Mutational analysis of an antibody Fv designed against a staphylococcal pentapeptide repeat-containing protein

The Fv covered a surface of this Staphylococcus pentapeptide repeat-containing protein that comprised an acidic loop, beneath the heavy chain, and adjacent strands bordered by arginine-bearing loops, beneath the light chain. All structures and outcomes were computed, and none was tested experimentally.

Target sequence: MKIQQPKISANLELKKLEEIFQDEDDIVEVAKIENANLSNKVLQRFVVYGSYIKDCDFSNSDLGRADFTDVIFENCDFSNAKMDHGSIHRVTFKNCRMTGTLFNYMRFGNIIFDEVKADFISVVDSK

Starting Fv: VH: EVQLVESGGGLVKPGGSLKLSCTASGFTFKKSKMSWVRQTPEKRLEWVAFIRNKKSDTYYPDTVKGRFTISRDNAENTLYLQMSSLKSEDTAIYYCARRNRGVFRYWGLGTTLTVSS VL: DIQMTQSPSSLSASLGGRVTITCKASQDVAFRVAWYQHKPGKGPRLLIHYADELAPGIPSRFSGSGSGRDYSFSISNLEPEDVATYYCLQATLYKSFGAGTKLELK

The predicted pose of the binder on its target:
Amino acid sequence: MKIQQPKISANLELKKLEEIFQDEDDIVEVAKIENANLSNKVLQRFVVYGSYIKDCDFSNSDLGRADFTDVIFENCDFSNAKMDHGSIHRVTFKNCRMTGTLFNYMRFGNIIFDEVKADFISVVDSK
Amino acid sequence: EVQLVESGGGLVKPGGSLKLSCTASGFTFKKSKMSWVRQTPEKRLEWVAFIRNKKSDTYYPDTVKGRFTISRDNAENTLYLQMSSLKSEDTAIYYCARRNRGVFRYWGLGTTLTVSS
Amino acid sequence: DIQMTQSPSSLSASLGGRVTITCKASQDVAFRVAWYQHKPGKGPRLLIHYADELAPGIPSRFSGSGSGRDYSFSISNLEPEDVATYYCLQATLYKSFGAGTKLELK
Repeated sequence: MKIQQPKISANLELKKLEEIFQDEDDIVEVAKIENANLSNKVLQRFVVYGSYIKDCDFSNSDLGRADFTDVIFENCDFSNAKMDHGSIHRVTFKNCRMTGTLFNYMRFGNIIFDEVKADFISVVDSK
Repeated sequence: EVQLVESGGGLVKPGGSLKLSCTASGFTFKKSKMSWVRQTPEKRLEWVAFIRNKKSDTYYPDTVKGRFTISRDNAENTLYLQMSSLKSEDTAIYYCARRNRGVFRYWGLGTTLTVSS
Repeated sequence: DIQMTQSPSSLSASLGGRVTITCKASQDVAFRVAWYQHKPGKGPRLLIHYADELAPGIPSRFSGSGSGRDYSFSISNLEPEDVATYYCLQATLYKSFGAGTKLELK
């Protein structure tokens, strides 16, 4: 059985998260995001679609009910992030730190972990 | 108050062309993401075009791709839909819609296109 | 293309009652479902987005639920102004609507 890869456009516009969050349409879509610090942030229902996320810090964040579809996360820190009740489909985590990350009550599909540190990760009642 | 006012509808023969306009007010139009959605005589709703805040970022379903062109004039706060090679199945009420949180939050009242021989 | 199969096509219900409308997506849409009310001569009105979140100003007698491919929308305490056609929308980048449900009061 072959794992489906993220479906991402070959040419993505580099955008800053502050520009996206100032927009009334505050989802991350068809974009490249680099070097954002979202540590300790509350980002309930955070939506990322068709995007490339590099060198971003999500440590200790509340990402409850997050919806990540067709995403590559590269060199991102998810340490102690809470991603409970979320949905992750066709996502690659490359060179990510995920120590203590909570993935409880999730819907998963086609996930790739490449060079990931995942000590003490929790996955309770996930599908 | 967000207002979207469509215009330019009418009667066109099959194979013809028509350009719709939507004048926007009550928000920063140049930062907005805009769409055209139509309601057919059978009361179906169909998305037909989407443009992001960057003029080159346009998207279409296969049913209209190559025949319809969405564009915008940010100086005049106006959204356009250029339609060509019109078919009878393009007969509909066409709505201008502003996207918010990935969905069509704000809508106009629509303008009617009839394609008939 | 993601198809939304909406049921039923029409409903008749009593004032003060409760109705439920369903939509099934042809593939997992990860909560990206909205519900609209449409009355003749007006643009559609957003009621629910992200499967279960009420749009601003929408009363709580409207509700949504679901996940994956299966989504439901309910109206409780039906009022005369609820006579309309209701549509689900899958709100991925290439959007599509269900066929609609016409609601009438008995």

Numbering is sequential along each chain and follows no antibody scheme. The prefixes H: and L: mark the binder's heavy and light chains, and unprefixed residues belong to the target. Each variant was compared with the parent sequence, meaning the best design up to that point.

(1) In H:K31R/H:R101K/L:D52V/L:E53Y, four charged residues were replaced. H:Lys31 had grazed Asp23, and H:Arg101 had formed a salt bridge with Asp26 and a backbone hydrogen bond to Asp25. L:Asp52 had paired with Arg45 and Arg65, and L:Glu53 with Arg45. The prediction was a far worse binder, which could not be placed reliably on the target. Removing both CDR-L2 carboxylates opposite the arginines was a plausible cause, although no mutation was isolated.

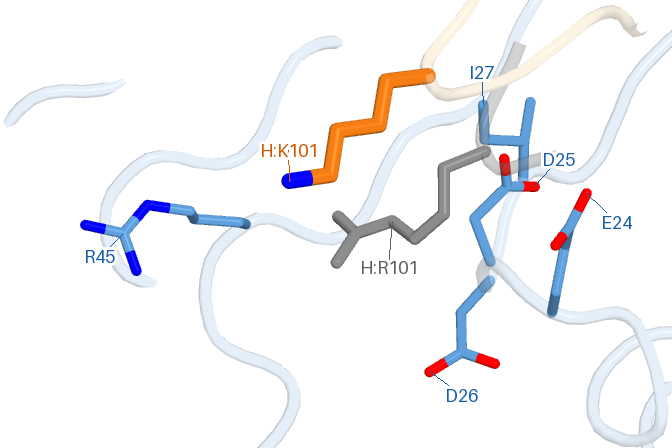
H:R101K near Asp25, Asp26 and Arg45, with the old side chain in gray, the new one in orange and target residues in blue. Dashes in these pictures mark polar contacts in a single prediction; a bond that most other predictions lack is treated as absent in the text.

(2) H:Y59M/H:N100D/L:Y50M/L:L93Q altered H:Asn100, which had hydrogen-bonded to the Glu24 backbone, and L:Tyr50, which had rested against Arg45, Val47 and Asp67 and bonded to the Arg65 backbone. H:Tyr59 and L:Leu93 had made only marginal contacts around Val30. Relative to the parent sequence, the computed result was far worse, and the binding orientation was uncertain. Loss of the aromatic ring, or a new negative charge beside the acidic loop, may have been responsible.

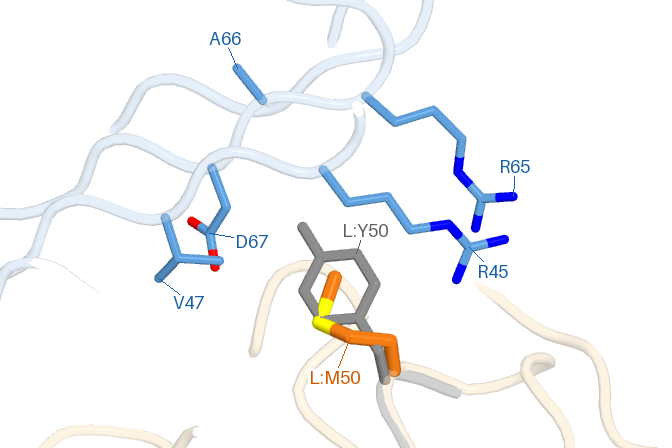
L:Y50M, superimposed on the parent pose, with Arg45, Val47, Arg65 and Asp67.

(3) H:K33H/H:D57E/L:A30G/L:T92D replaced H:Lys33, which had paired with Asp23 and Asp25, and H:Asp57, which had lain near the like-charged Glu13. L:Ala30 had brushed Asp67, Thr69 and Ser87, while L:Thr92 had lacked a stable contact. The variant was predicted to bind more tightly and became the parent sequence. H:His33 packed against both aspartates and hydrogen-bonded to Asp23, and the longer H:Glu57 reached Lys15, although it remained near Glu13. L:Asp92 lightly touched Tyr49. Beside the new glycine, L:Phe31 gained a backbone hydrogen bond to Asp67, suggesting that CDR-L1 had settled closer. The gain could not be assigned to any one mutation.

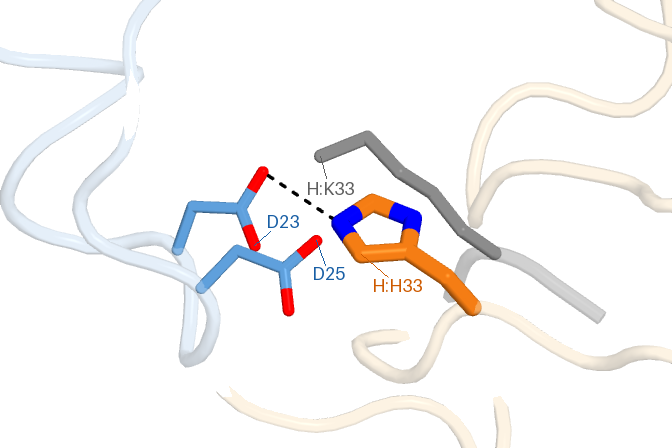
H:K33H with Asp23 and Asp25.

(4) L:G30L added a large side chain in CDR-L1, where glycine had only skimmed Asp67 and Ser87. Incorporating it was predicted to reduce affinity sharply. The leucine packed against His89, while L:Asp28 lost its own His89 contact and L:Phe31 lost its Arg65 packing and its bond to Asp67. The added bulk probably pushed the loop out of position.

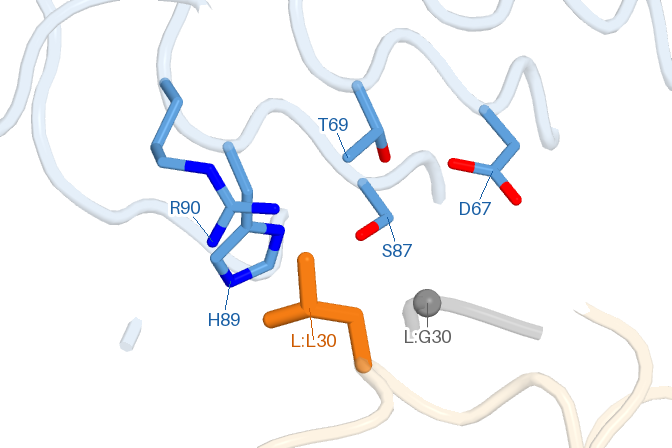
L:G30L with Asp67, Ser87 and His89.

(5) H:S32A/L:E53D changed H:Ser32, which had no persistent target contact, and shortened L:Glu53, a salt-bridge partner of Arg45. The result was a better predicted binder, and both mutations were carried forward. L:Asp53 kept the salt bridge, and L:Tyr50 gained packing against Asp67. The shorter acid may have seated CDR-L2 more snugly, but an indirect effect of H:Ala32 could not be excluded.

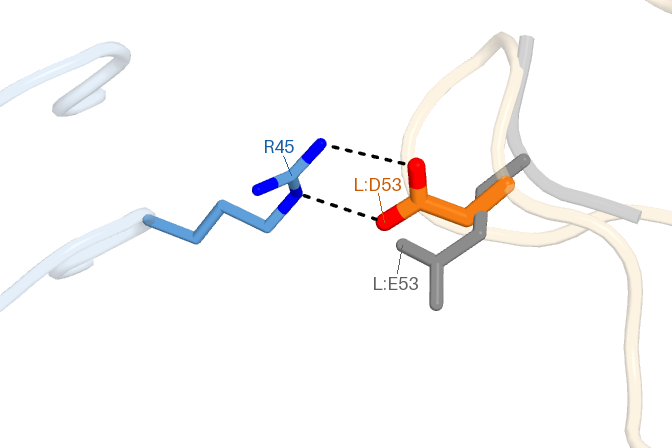
L:E53D with Arg45.

(6) H:H33L/L:D92N replaced the histidine that had engaged Asp23 and Asp25 and the aspartate that by then lay against Tyr49. Compared with the parent sequence, modelled binding was worse. Both new residues preserved the packing, but H:Leu33 could not hydrogen-bond to Asp23, and a new salt bridge from H:Arg52 to Asp23 did not rescue the variant. A nonpolar group between carboxylates was a likely liability, though L:Asn92 may also have contributed.

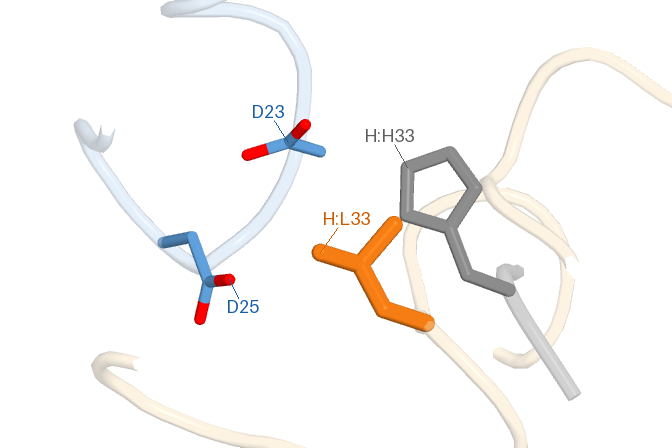
H:H33L with Asp23 and Asp25.

(7) H:F104L altered a CDR-H3 residue that had made no sustained contact with the target. The variant was predicted to bind about as tightly as the parent sequence and was not retained. The leucine likewise stayed clear of the target, which presumably explained the tolerance.

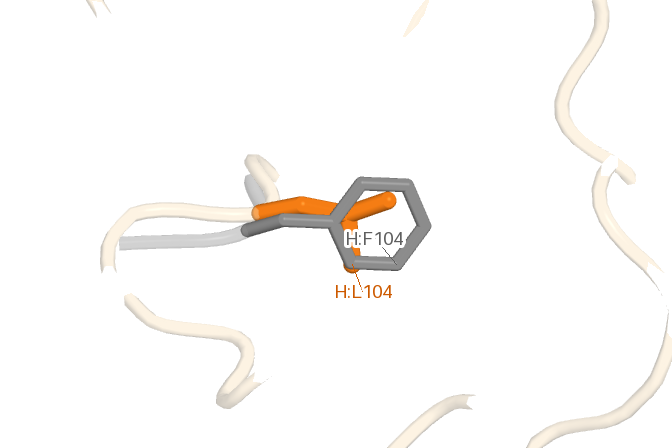
H:F104L, with no target residue near enough to be drawn.

(8) L:D28A removed a CDR-L1 aspartate that had formed a salt bridge with Arg107 and packed against His89. The mutation raised predicted affinity and entered the parent sequence. L:Ala28 kept the His89 contact and hydrogen-bonded through its backbone to Arg90. Elsewhere, L:Tyr50 gained a bond to the Asp67 backbone and H:Arg52 a salt bridge with Asp25. The lost ion pair may have been worth less than the fit allowed by a small side chain with no charge to desolvate.

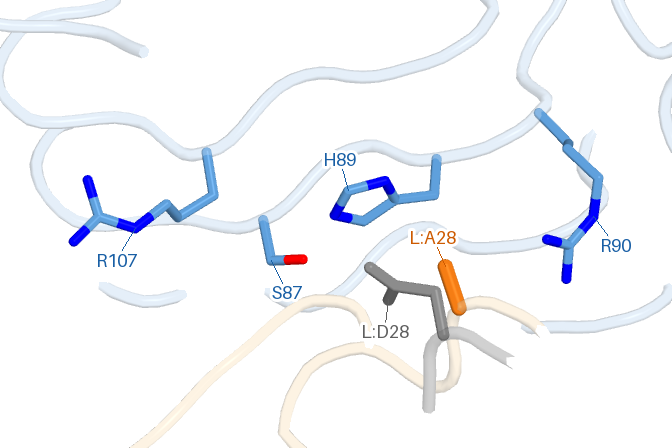
L:D28A with His89, Arg90 and Arg107.

(9) H:H33N/L:R32F/L:Y50P/L:L93F affected both chains. L:Arg32 had lain across Val47 and Tyr49, paired with Asp67 and hydrogen-bonded to Thr69, and L:Tyr50 had contacted Arg45, Val47, Arg65 and Asp67. H:His33 had bonded to Asp23, and L:Leu93 had touched Val30 and Tyr49. The calculation indicated a far worse binder. L:Phe32 retained only packing against Val47 and Tyr49, and L:Pro50 made no lasting contact. These losses probably outweighed the contacts of H:Asn33 with Asp25 and of L:Phe93 with Glu29 and Val30.

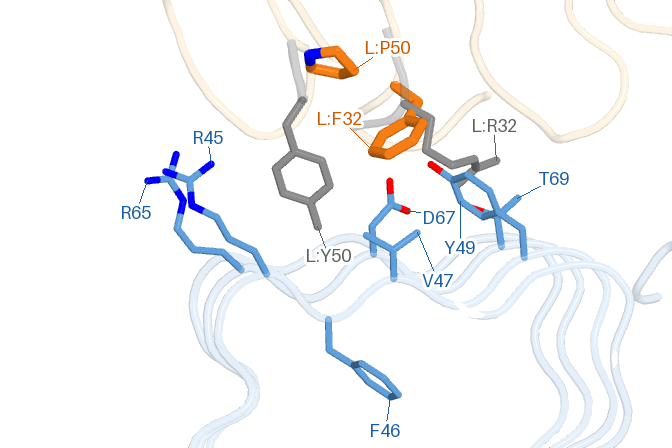
L:R32F/L:Y50P with Arg45, Val47, Tyr49, Arg65 and Asp67.

(10) L:A51Y enlarged a CDR-L2 residue that had scarcely reached Arg65. Against the parent sequence, the prediction was roughly equivalent, and alanine was kept. The tyrosine packed against and hydrogen-bonded to Arg107, and L:Phe31 broadened its contacts, but the framework residue L:Ser67 lost its bond to Arg107. One partner for that arginine appeared to have been traded for another.

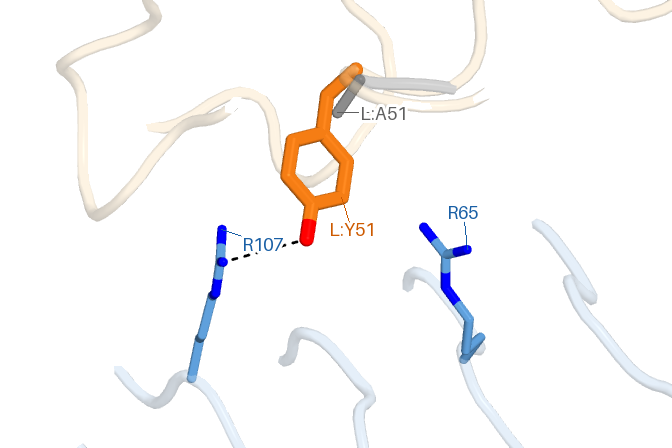
L:A51Y with Arg65 and Arg107.

(11) H:N100I/H:G102K/L:G30I/L:R32Y replaced two CDR-H3 residues that had hydrogen-bonded to Glu24 and Asp25, respectively, along with L:Gly30, close to Asp67, Thr69 and Ser87, and L:Arg32, the partner of Asp67. The variant was expected to bind far less tightly than the parent sequence, and no dependable complex emerged. Crowding by L:Ile30 would have been consistent with variant 4, but the other mutations could also have been harmful.

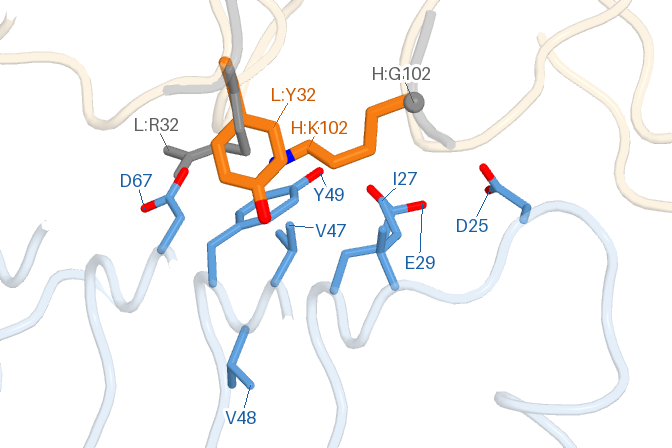
L:R32Y/H:G102K, superimposed on the parent pose, with Asp25, Val47, Tyr49 and Asp67.

(12) H:R52G/L:V29K removed a CDR-H2 arginine that had paired with Asp25 and Glu29 while lying near Lys15, and a valine in slight contact with Asp67 and Thr69. Together they left predicted affinity essentially unaltered, and neither was adopted. H:Gly52 lost touch with the target, L:Lys29 made a backbone hydrogen bond to His89, and L:Arg32 picked up Glu29. These gains, with relief of the repulsion from Lys15, may have offset the missing salt bridges.

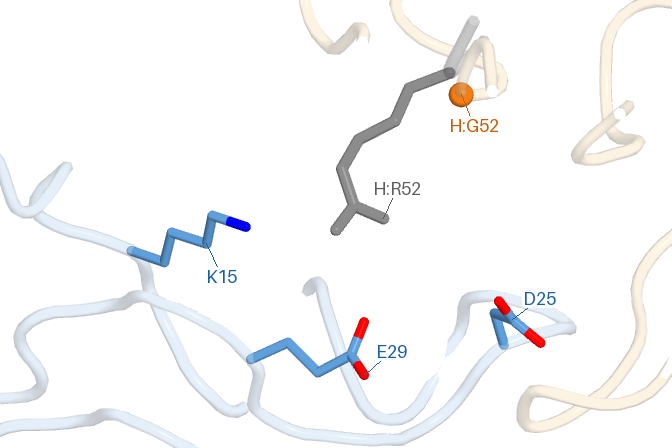
H:R52G with Lys15, Asp25 and Glu29.

(13) H:R99Y/H:R101W/H:G102A/L:D92Y centred on CDR-H3, where H:Arg99 had paired with Asp25 and Glu29, H:Arg101 had paired with Asp26, and the H:Gly102 backbone had bonded to Asp25. L:Asp92 had rested against Tyr49. The outcome was a far worse predicted binder with no well-defined placement. Aromatic rings probably could not replace positive charges against the acidic loop, although the individual effects were unresolved.

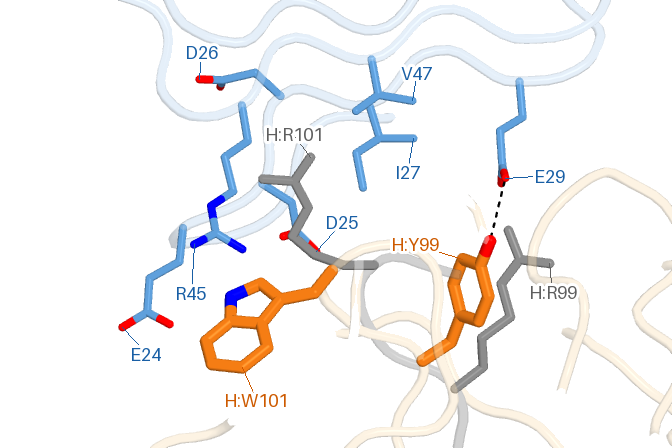
H:R99Y/H:R101W with Glu24, Asp25, Asp26 and Glu29.

(14) L:R32T changed only the arginine that had spanned Val47, Tyr49, Asp67 and Thr69. Relative to the parent sequence, computed binding was far worse. The threonine engaged just Tyr49, through packing and hydrogen bonds, and both L:Phe31 and L:Tyr50 lost their packing against Arg65. The site appeared to need the reach and charge of arginine to engage Asp67.

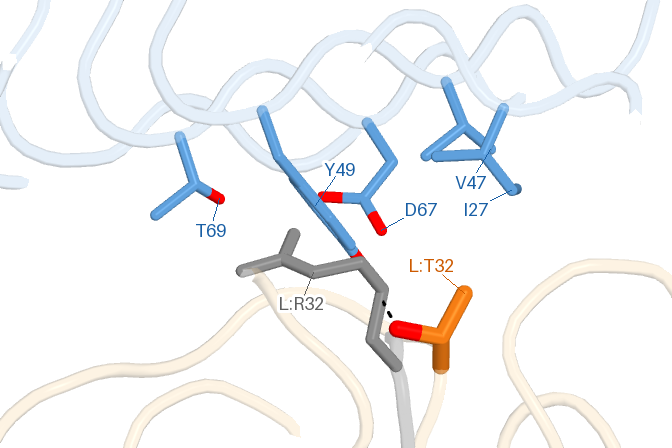
L:R32T with Val47, Tyr49, Asp67 and Thr69.

(15) L:G30V placed a branched side chain where glycine had lightly contacted Asp67, Thr69 and Ser87. The complex was predicted to be much weaker than that of the parent sequence. The valine packed against Thr69 and His89, but L:Ala28 lost its His89 packing and L:Gln27 its hydrogen bond to Lys7. As with leucine, new contacts here seemed to come at the expense of the surrounding loop.

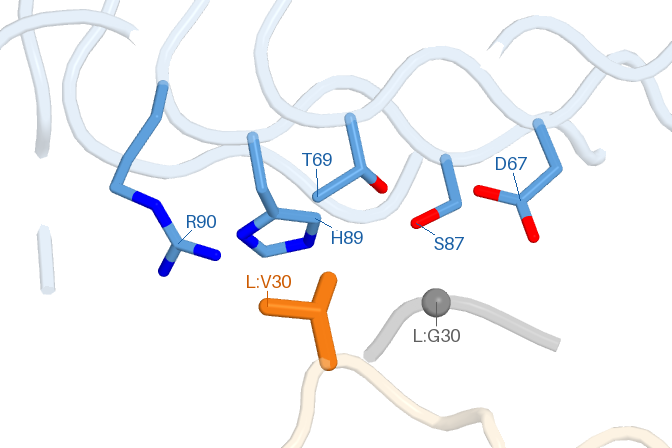
L:G30V with Asp67, Thr69, Ser87 and His89.

(16) L:F31G/L:D52E removed a ring that had packed against Arg65, Gly86 and Ser87 and lengthened the acid paired with Arg65. Incorporating both was predicted to lower affinity greatly. L:Gly31 kept only the backbone bond to Asp67. L:Glu52 switched to Arg45, L:Asp53 gained Arg65, and L:Tyr50 lost its bonds to the Arg65 and Asp67 backbones. The missing ring, the rearranged salt bridges or both may have loosened this region.

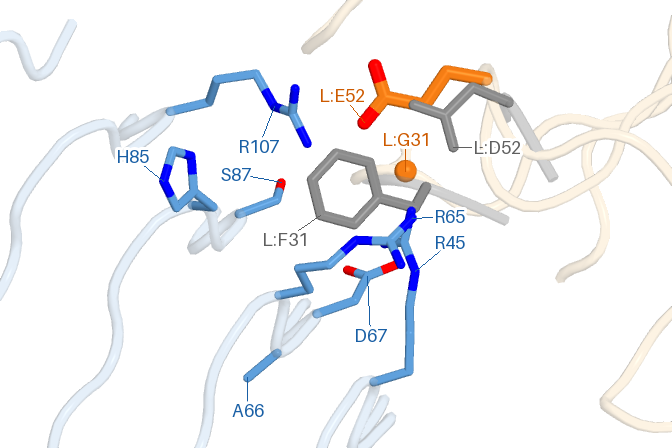
L:F31G/L:D52E with Arg45, Arg65, Asp67 and Ser87.

The best design overall was variant 8, which carried H:S32A/H:K33H/H:D57E/L:D28A/L:A30G/L:E53D/L:T92D. It was predicted to bind far better than the starting Fv, and its interface was modelled with confidence.

Final Fv: VH: EVQLVESGGGLVKPGGSLKLSCTASGFTFKKAHMSWVRQTPEKRLEWVAFIRNKKSETYYPDTVKGRFTISRDNAENTLYLQMSSLKSEDTAIYYCARRNRGVFRYWGLGTTLTVSS VL: DIQMTQSPSSLSASLGGRVTITCKASQAVGFRVAWYQHKPGKGPRLLIHYADDLAPGIPSRFSGSGSGRDYSFSISNLEPEDVATYYCLQADLYKSFGAGTKLELK

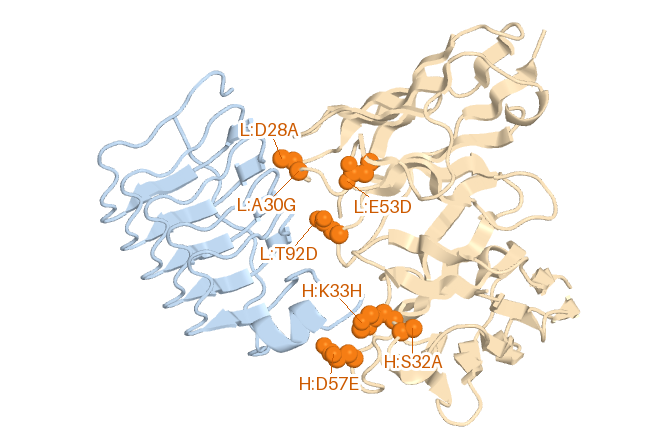
The final complex, with the target in pale blue, the binder in pale orange and side chains that differ from the start as orange spheres.

At the acidic loop spanning Asp23 to Glu29, the predictions favored a basic, hydrogen-bonding surface. H:Arg98, H:Arg99 and H:Arg101 supplied salt bridges, supported by a polar H:His33, by H:Asn100 and by the H:Gly102 backbone. Across the strands, they favored a long cationic side chain at L:32, aromatic rings at L:31 and L:50, and short acids at L:52 and L:53 facing Arg65 and Arg45. They also favored small residues at L:28 and L:30. The preferences for L:Ala28, L:Gly30 and L:Arg32 were supported by single mutations, whereas the others rested on combined mutations or modelled contacts alone.

The changes to avoid, according to the predictions, were bulk at L:30, loss of L:Arg32, and combinations that stripped the light-chain aromatic rings or the complementary charges of CDR-H3 and CDR-L2. Not every salt bridge needed preserving, since the design was predicted to bind better with alanine at L:28 than with the aspartate that had paired with Arg107.